User: A phenylalanine in the target's N-terminal loop sits among hydrophobic side chains from all three helices of this minibinder. The target is phage shock protein A from Thalassoglobus, possibly just one domain of it.

Target: MPYFSRLTDIVTCNLTSILEQAVDKKAALEEIIFEMKEGVSGAERSVKTAGTNVSQLEVEIGEQRAAIGSWVQSAQEALAMNDEAKARQALERKHEVEDLIAGLEQQLEAAISTRDHLRTMMNALQARLADASRRLKMLSDGEDATEESQSSDSSANLEASPDRQGRVDQELEAMRKQMEVK

Starting binder: SFSMKRSELLEAFFEILEEVEKLGDRDTPDMVLFYLVAMYEDVKTEEEAEEIIKEAREFKEFVKRVVREARAQ

Structure prediction before any mutation:
Amino acid sequence: MPYFSRLTDIVTCNLTSILEQAVDKKAALEEIIFEMKEGVSGAERSVKTAGTNVSQLEVEIGEQRAAIGSWVQSAQEALAMNDEAKARQALERKHEVEDLIAGLEQQLEAAISTRDHLRTMMNALQARLADASRRLKMLSDGEDATEESQSSDSSANLEASPDRQGRVDQELEAMRKQMEVK
Amino acid sequence: SFSMKRSELLEAFFEILEEVEKLGDRDTPDMVLFYLVAMYEDVKTEEEAEEIIKEAREFKEFVKRVVREARAQ
């Protein structure tokens, strides 16, 4: 799975254990936040593109429906002049447009599904970015308080630190060790 | 069509995300989601999308195995 090789590594590493051992938890979380911001930007571009595609298909379908009306009128005019061959030709064009519209409507359904899925992914990334940003702030505030009282350092009590931001940092660092990055 | 393949690609990605949530780890789903969005943005051709869909289905089955092994302990 070449496309999924990195994701396979992410799923198989023991992130919790390795992230709990992270040396610089704040720096690790800052890197996650940077990547999440790039992910949000990518999702926003993709949502805009998908939305534009939906709008373009809707416009094209509307134009093709108007063309049906024109061919119907052409057929009616030809019949009024007793030109059955031209009337038949106009109805054949109408049916060709109807077939085209059916294909465009299938594309529109897929485009709407794509837009909606991308919006869901974008909203999820934005929520997780907001949560990560709050965790970074809590880590910075806790670090300031700890530094004021750390004249008697008790690093042996790392097991007693149930900080969720610490868990995030540790999981990221585990991924970095799997990728040979610190 | 390429449009339909892109829609199928995202459906496959959401199936992966459902399985990854079962791991119970908060950060793994976040990283998976980030990489799936990046992968979607980078896809350029229908042939590329077809290959990614195939691999996505294989990856989903891999995650299911990891989840089962974790729960069997």
């Amino acid at each position: 799975m070449p496309y999924f090789s990195r994701l396979t590594d992410i799923v198989t590493c023991n992130l919790t254990s390795i992230l709990e051992q992270a040396v610089d938890k704040k720096a690790a979380l800052e890197e996650i936040i940077f990547e999440m911001k790039e992910g949000v930007s990518g999702a926003e571009r993709s949502v805009k593109t998908a939305g534009t595609n939906v709008s373009q298909l809707e416009v094209e379908i509307g134009e093709q429906r108007a063309a049906i009306g024109s061919w119907v009128q052409s057929a009616q005019e030809a019949l009024a002049m007793n030109d059955e061959a031209k009337a038949r030709q106009a109805l054949e064009r109408k049916h060709e447009v109807e077939d085209l519209i059916a294909g465009l409507e299938q594309q529109l359904e897929a485009a709407i599904s794509t837009r909606d899925h991308l919006r869901t992914m974008m909203n999820a990334l934005q929520a997780r970015l907001a949560d990560a940003s709050r965790r970074l702030k809590m880590l910075s505030d806790g670090e300031d308080a700890t530094e004021e009282s750390q004249s008697s350092d008790s690093s042996a009590n790392l097991e007693a630190s149930p900080d969720r931001q610490g868990r995030v940092d540790q999981e990221l660092e585990a991924m970095r060790k799997q990728m040979e990055v610190k | 069509s390429f449009s339909m393949k892109r829609s199928e690609l995202l459906e496959a990605f959401f199936e992966i995300l459902e399985e990854v949530e079962k791991l119970g780890d908060r950060d793994t789903p976040d990283m998976v989601l980030f990489y799936l969005v990046a992968m979607y943005e980078d896809v350029k051709t229908e042939e590329e999308a077809e290959e990614i869909i195939k691999e996505a289905r294989e990856f989903k089955e891999f995650v299911k195995r990891v989840v089962r092994e974790a729960r069997a302990q």

How should I read the outcomes of mutating this binder?

Reply: As predictions: both the complex structures and the effects on binding are computed, not measured. Each design is compared with the reference, the best binder so far.

User: What does L10G do in helix 1?

Reply: It gives a predicted loss. Binder Leu10 nestles against the target's Thr114, His117 and Leu118, while glycine only grazes His117 and Met121. Removing the side chain probably leaves a gap and may loosen the helix.

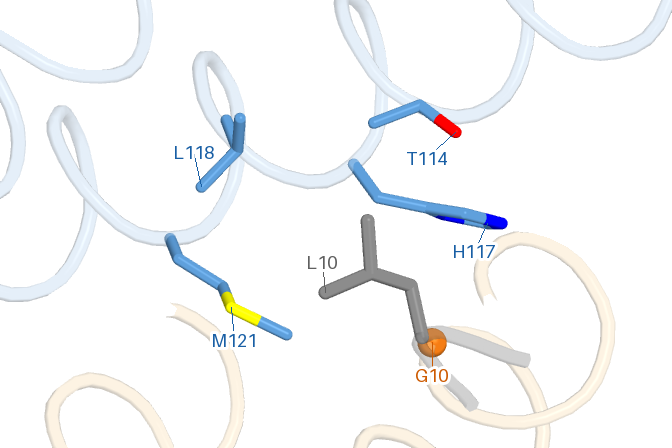
L10G beside target Thr114, His117, Leu118 and Met121, with the old side chain gray, the new residue orange and the target's residues blue. The close-ups each come from a single predicted structure, whose polar contacts are dashed; the discussion ignores those that don't recur across predictions.

User: And S7A, a turn earlier?

Reply: No real change is predicted, so the reference stays. Binder Ser7 touches target Ala110 and hydrogen-bonds to Ser113. Alanine gives up that bond, which suggests it contributes little.

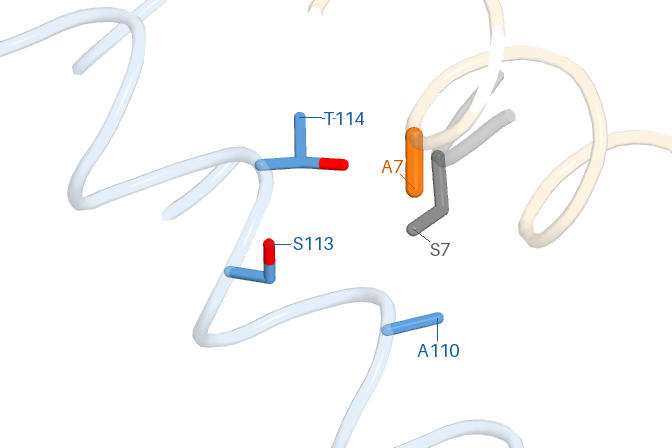
S7A with target Ala110, Ser113 and Thr114.

User: What about F14T, in the same helix?

Reply: That is expected to hurt badly. The binder's Phe14 ring lies across target His117, Thr120 and Met121. Threonine loses that patch and meets Met179 instead, probably because it is too small and polar to cover the same surface.

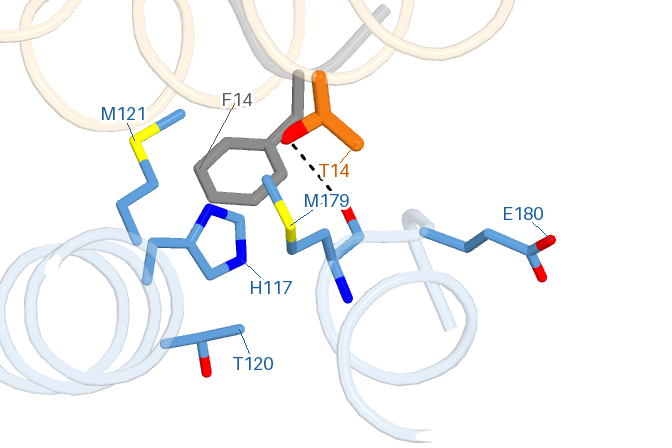
F14T with target His117, Thr120, Met121, Met179 and Glu180.

User: How does L10A/R26E fare?

Reply: The predicted loss is large, and the binder has no reliable placement. Binder Arg26, in a loop, lies near target Arg135, so glutamate could in principle relieve repulsion. But alanine also shortens Leu10, whose replacement by glycine is already unfavorable. The effect of R26E alone remains unknown.

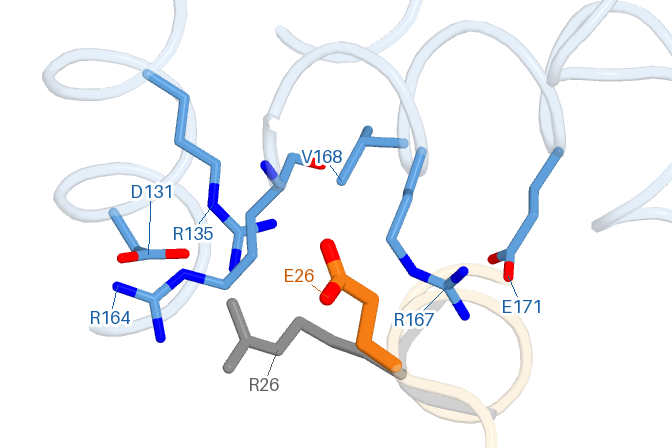
R26E, laid onto the reference pose, with target Asp131, Arg135, Arg164 and Arg167.

User: And V32I/E41K in helix 2?

Reply: The pair is predicted to destabilize the complex severely, leaving its arrangement uncertain. Binder Val32 rests against target Leu7, and binder Glu41 forms a salt bridge with target Arg45. Lysine would turn that attraction into repulsion, and isoleucine might crowd Leu7; either could be responsible.

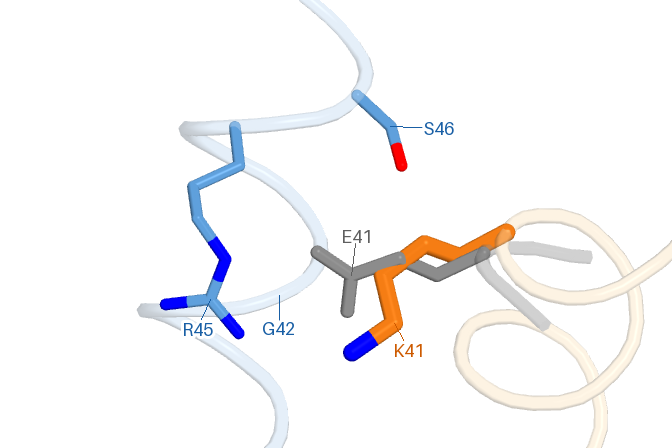
E41K with target Gly42, Arg45 and Ser46.

User: What happens with F59V in helix 3?

Reply: A large predicted loss follows, with no dependable binding geometry. Binder Phe59 spans target Met1, Phe4, Leu7, Thr8 and Val11. Valine is hydrophobic too, but presumably cannot reach across so wide a surface.

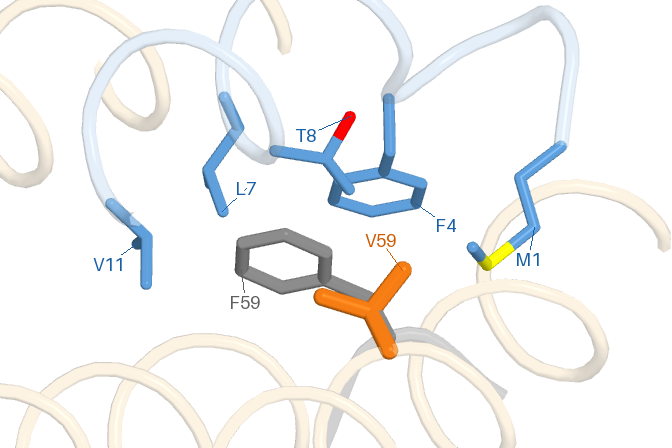
F59V with target Met1, Phe4, Leu7, Thr8 and Val11.

User: What about F34I in helix 2?

Reply: It brings a predicted gain and becomes the reference. Binder Phe34 lies against target Glu35 and Gly39, whereas isoleucine meets Met36. An aliphatic side chain against methionine may fit better than a ring beside a carboxylate.

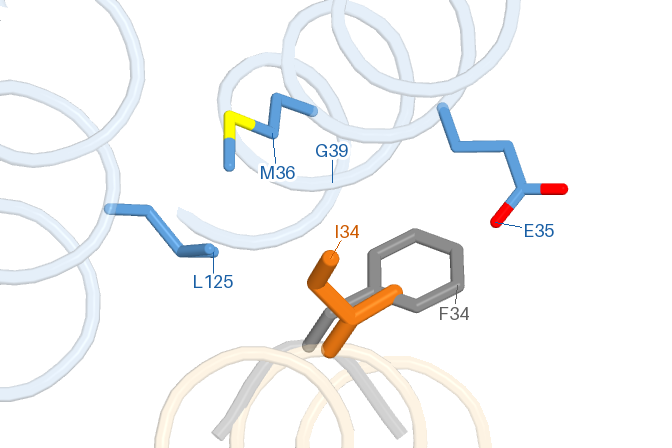
F34I with target Glu35, Met36, Gly39 and Leu125.

User: With Ile34 in place, what does V63A do in helix 3?

Reply: It is expected to hurt considerably. Binder Val63 touches target Val11, while alanine keeps no consistent hold on the target. Binder Ser7 also leaves target Ala110, far away, so the smaller side chain may disturb how the whole bundle sits.

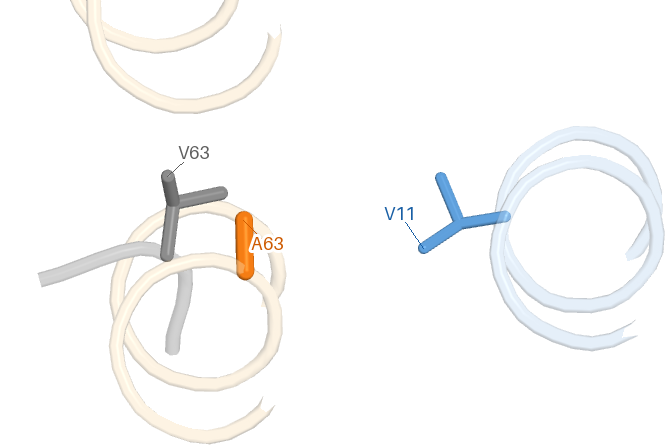
V63A with target Val11.

User: And A38R in helix 2?

Reply: This is predicted to stabilize the complex, and it joins Ile34 in the reference. Binder Ala38 makes no lasting target contact, but arginine just reaches target Glu35. Binder Arg26 also gains a salt bridge with target Glu20. Better charge pairing may explain the result, although Arg38's own contact is faint here.

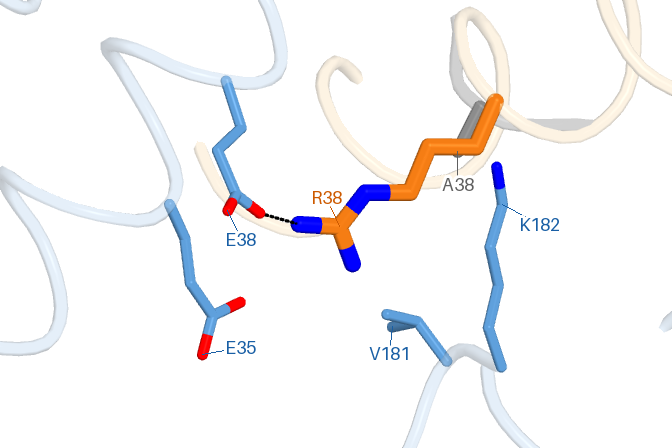
A38R with target Glu35, Glu38, Val181 and Lys182.

User: How does L36Y, in that helix, turn out?

Reply: The predicted loss is large. Binder Leu36 fits against both Phe4 and Leu7 of the target, and tyrosine keeps only Phe4. A rigid ring with a hydroxyl probably suits this hydrophobic spot poorly.

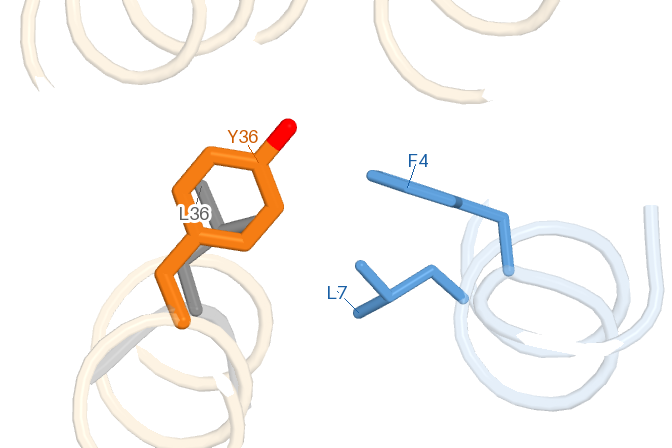
L36Y, with the old binder laid onto the new pose, beside target Phe4 and Leu7.

User: What about T28S, near the start of helix 2?

Reply: It is predicted to be neutral and is not kept. In the reference, binder Thr28 contacts target Ile10 and Val11, while serine only brushes Ile10, Cys13 and Leu15. Threonine's methyl group seems dispensable.

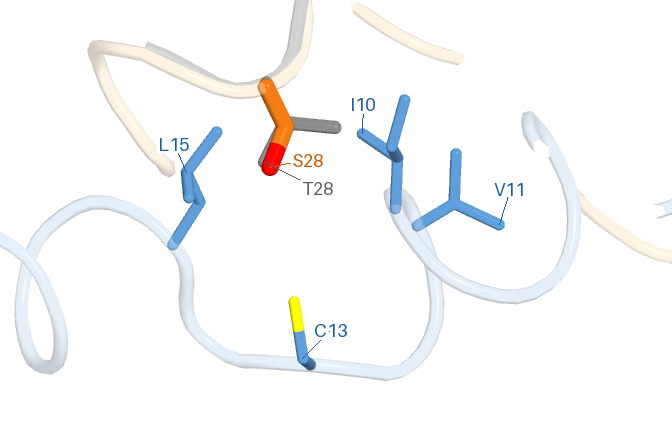
T28S with target Ile10, Val11, Cys13 and Leu15.

User: And S3N/I52V, in helices 1 and 3?

Reply: Together they are expected to help, and both enter the reference. Binder Ser3 only skims the target, whereas the longer asparagine hydrogen-bonds to target Asn53 and Gln107. Binder Val52 keeps isoleucine's contacts with target Tyr3 and Phe4. The new bonds are a plausible cause, but neither mutation is assessed alone.

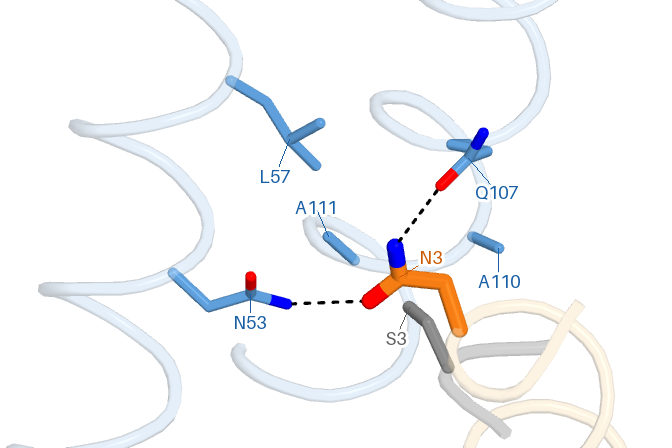
S3N with target Asn53, Leu57, Gln107, Ala110 and Ala111.

User: What does M31E do in helix 2?

Reply: The prediction is essentially unchanged, so the reference stands. Binder Met31 touches target Ile10 and Leu15; glutamate keeps Ile10 and hydrogen-bonds to Asn14. Other polar contacts form too, but binder Asp25 and Arg26 lose their hydrogen bonds to target Thr16, so the changes may cancel.

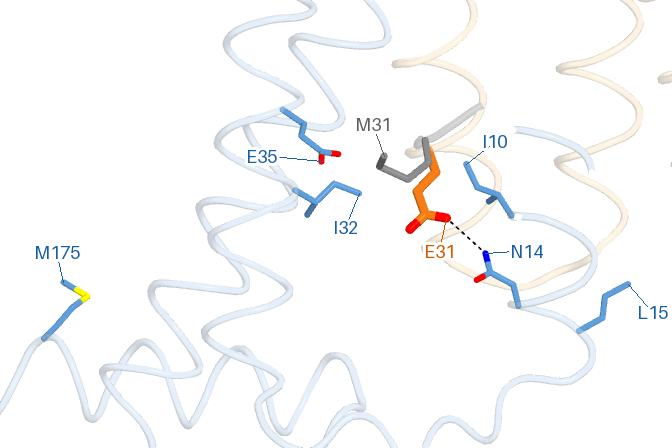
M31E with target Ile10, Asn14, Leu15 and Glu35.

User: How about V20M/E48Y, in helices 1 and 3?

Reply: Neither a gain nor a loss is predicted, and the pair is set aside. Binder Met20 and Tyr48 settle against target Val11 and Tyr3, respectively, which the original residues hardly reach. Hydrogen bonds to target Ser113 and Thr16 disappear, perhaps offsetting the extra packing.

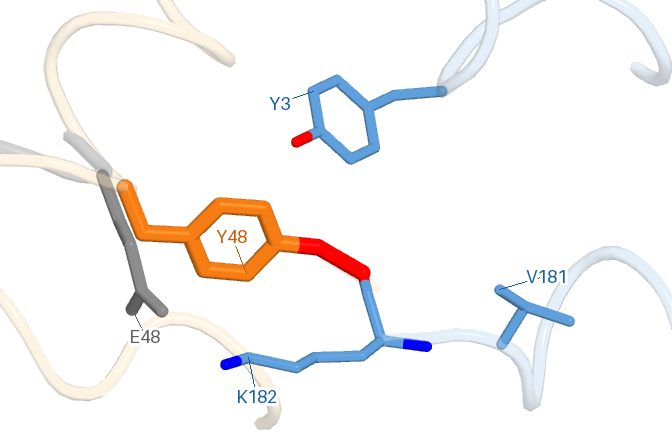
E48Y with target Tyr3, Val181 and Lys182.

User: And A56Y in helix 3?

Reply: It is predicted to destabilize the complex strongly, and no trustworthy arrangement emerges. Binder Ala56 sits directly against target Phe4. Tyrosine probably takes up the space that the target's ring needs.

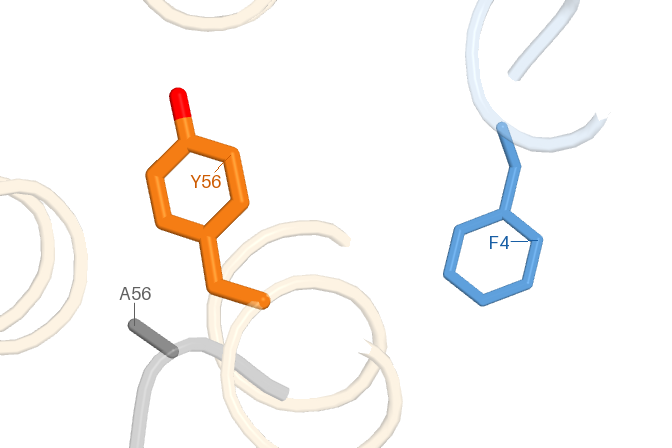
A56Y with target Phe4.

User: Which design is best overall?

Reply: The one carrying S3N/F34I/A38R/I52V, a large predicted gain over the start with a confidently modelled interface. In this model, binder Arg38 forms a salt bridge with target Glu35.

Final binder: SFNMKRSELLEAFFEILEEVEKLGDRDTPDMVLIYLVRMYEDVKTEEEAEEVIKEAREFKEFVKRVVREARAQ

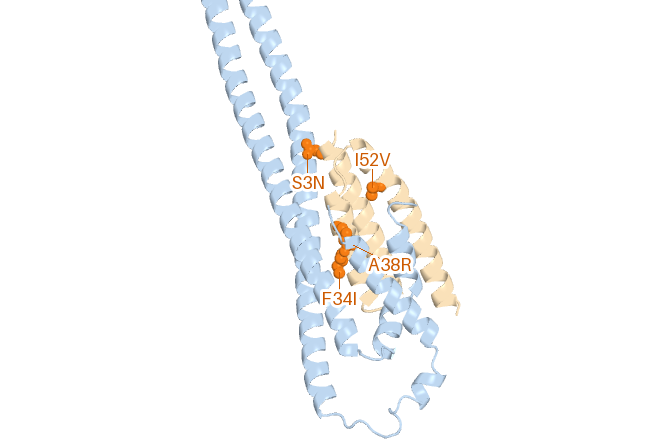
The final complex, with the target pale blue, the binder pale orange and side chains that differ from the start as orange spheres.

User: So what does this target want from a binder?

Reply: The predictions favor well-fitted hydrophobic side chains on two surfaces. Around the target's Phe4, Leu7 and Val11, they favor a large ring at binder position 59, leucine at 36, valine at 63 and a small residue at 56. Along the target helix from Thr114 to Met121, they favor binder Leu10 and Phe14. Between these surfaces, isoleucine is preferred to phenylalanine at binder position 34, beside target Met36.

Among polar residues, the predictions favor binder Arg38 near target Glu35. Binder Asn3 facing target Asn53 and Gln107 also looks useful, as does keeping binder Glu41 opposite target Arg45, though both are judged only from paired mutations. Binder positions 7, 28 and 31 tolerate the substitutions tried.

The changes to avoid, on these predictions, are shrinking binder Leu10, Phe14, Phe59 or Val63, and placing tyrosine at 36 or 56, where it likely crowds the space around the target's Phe4.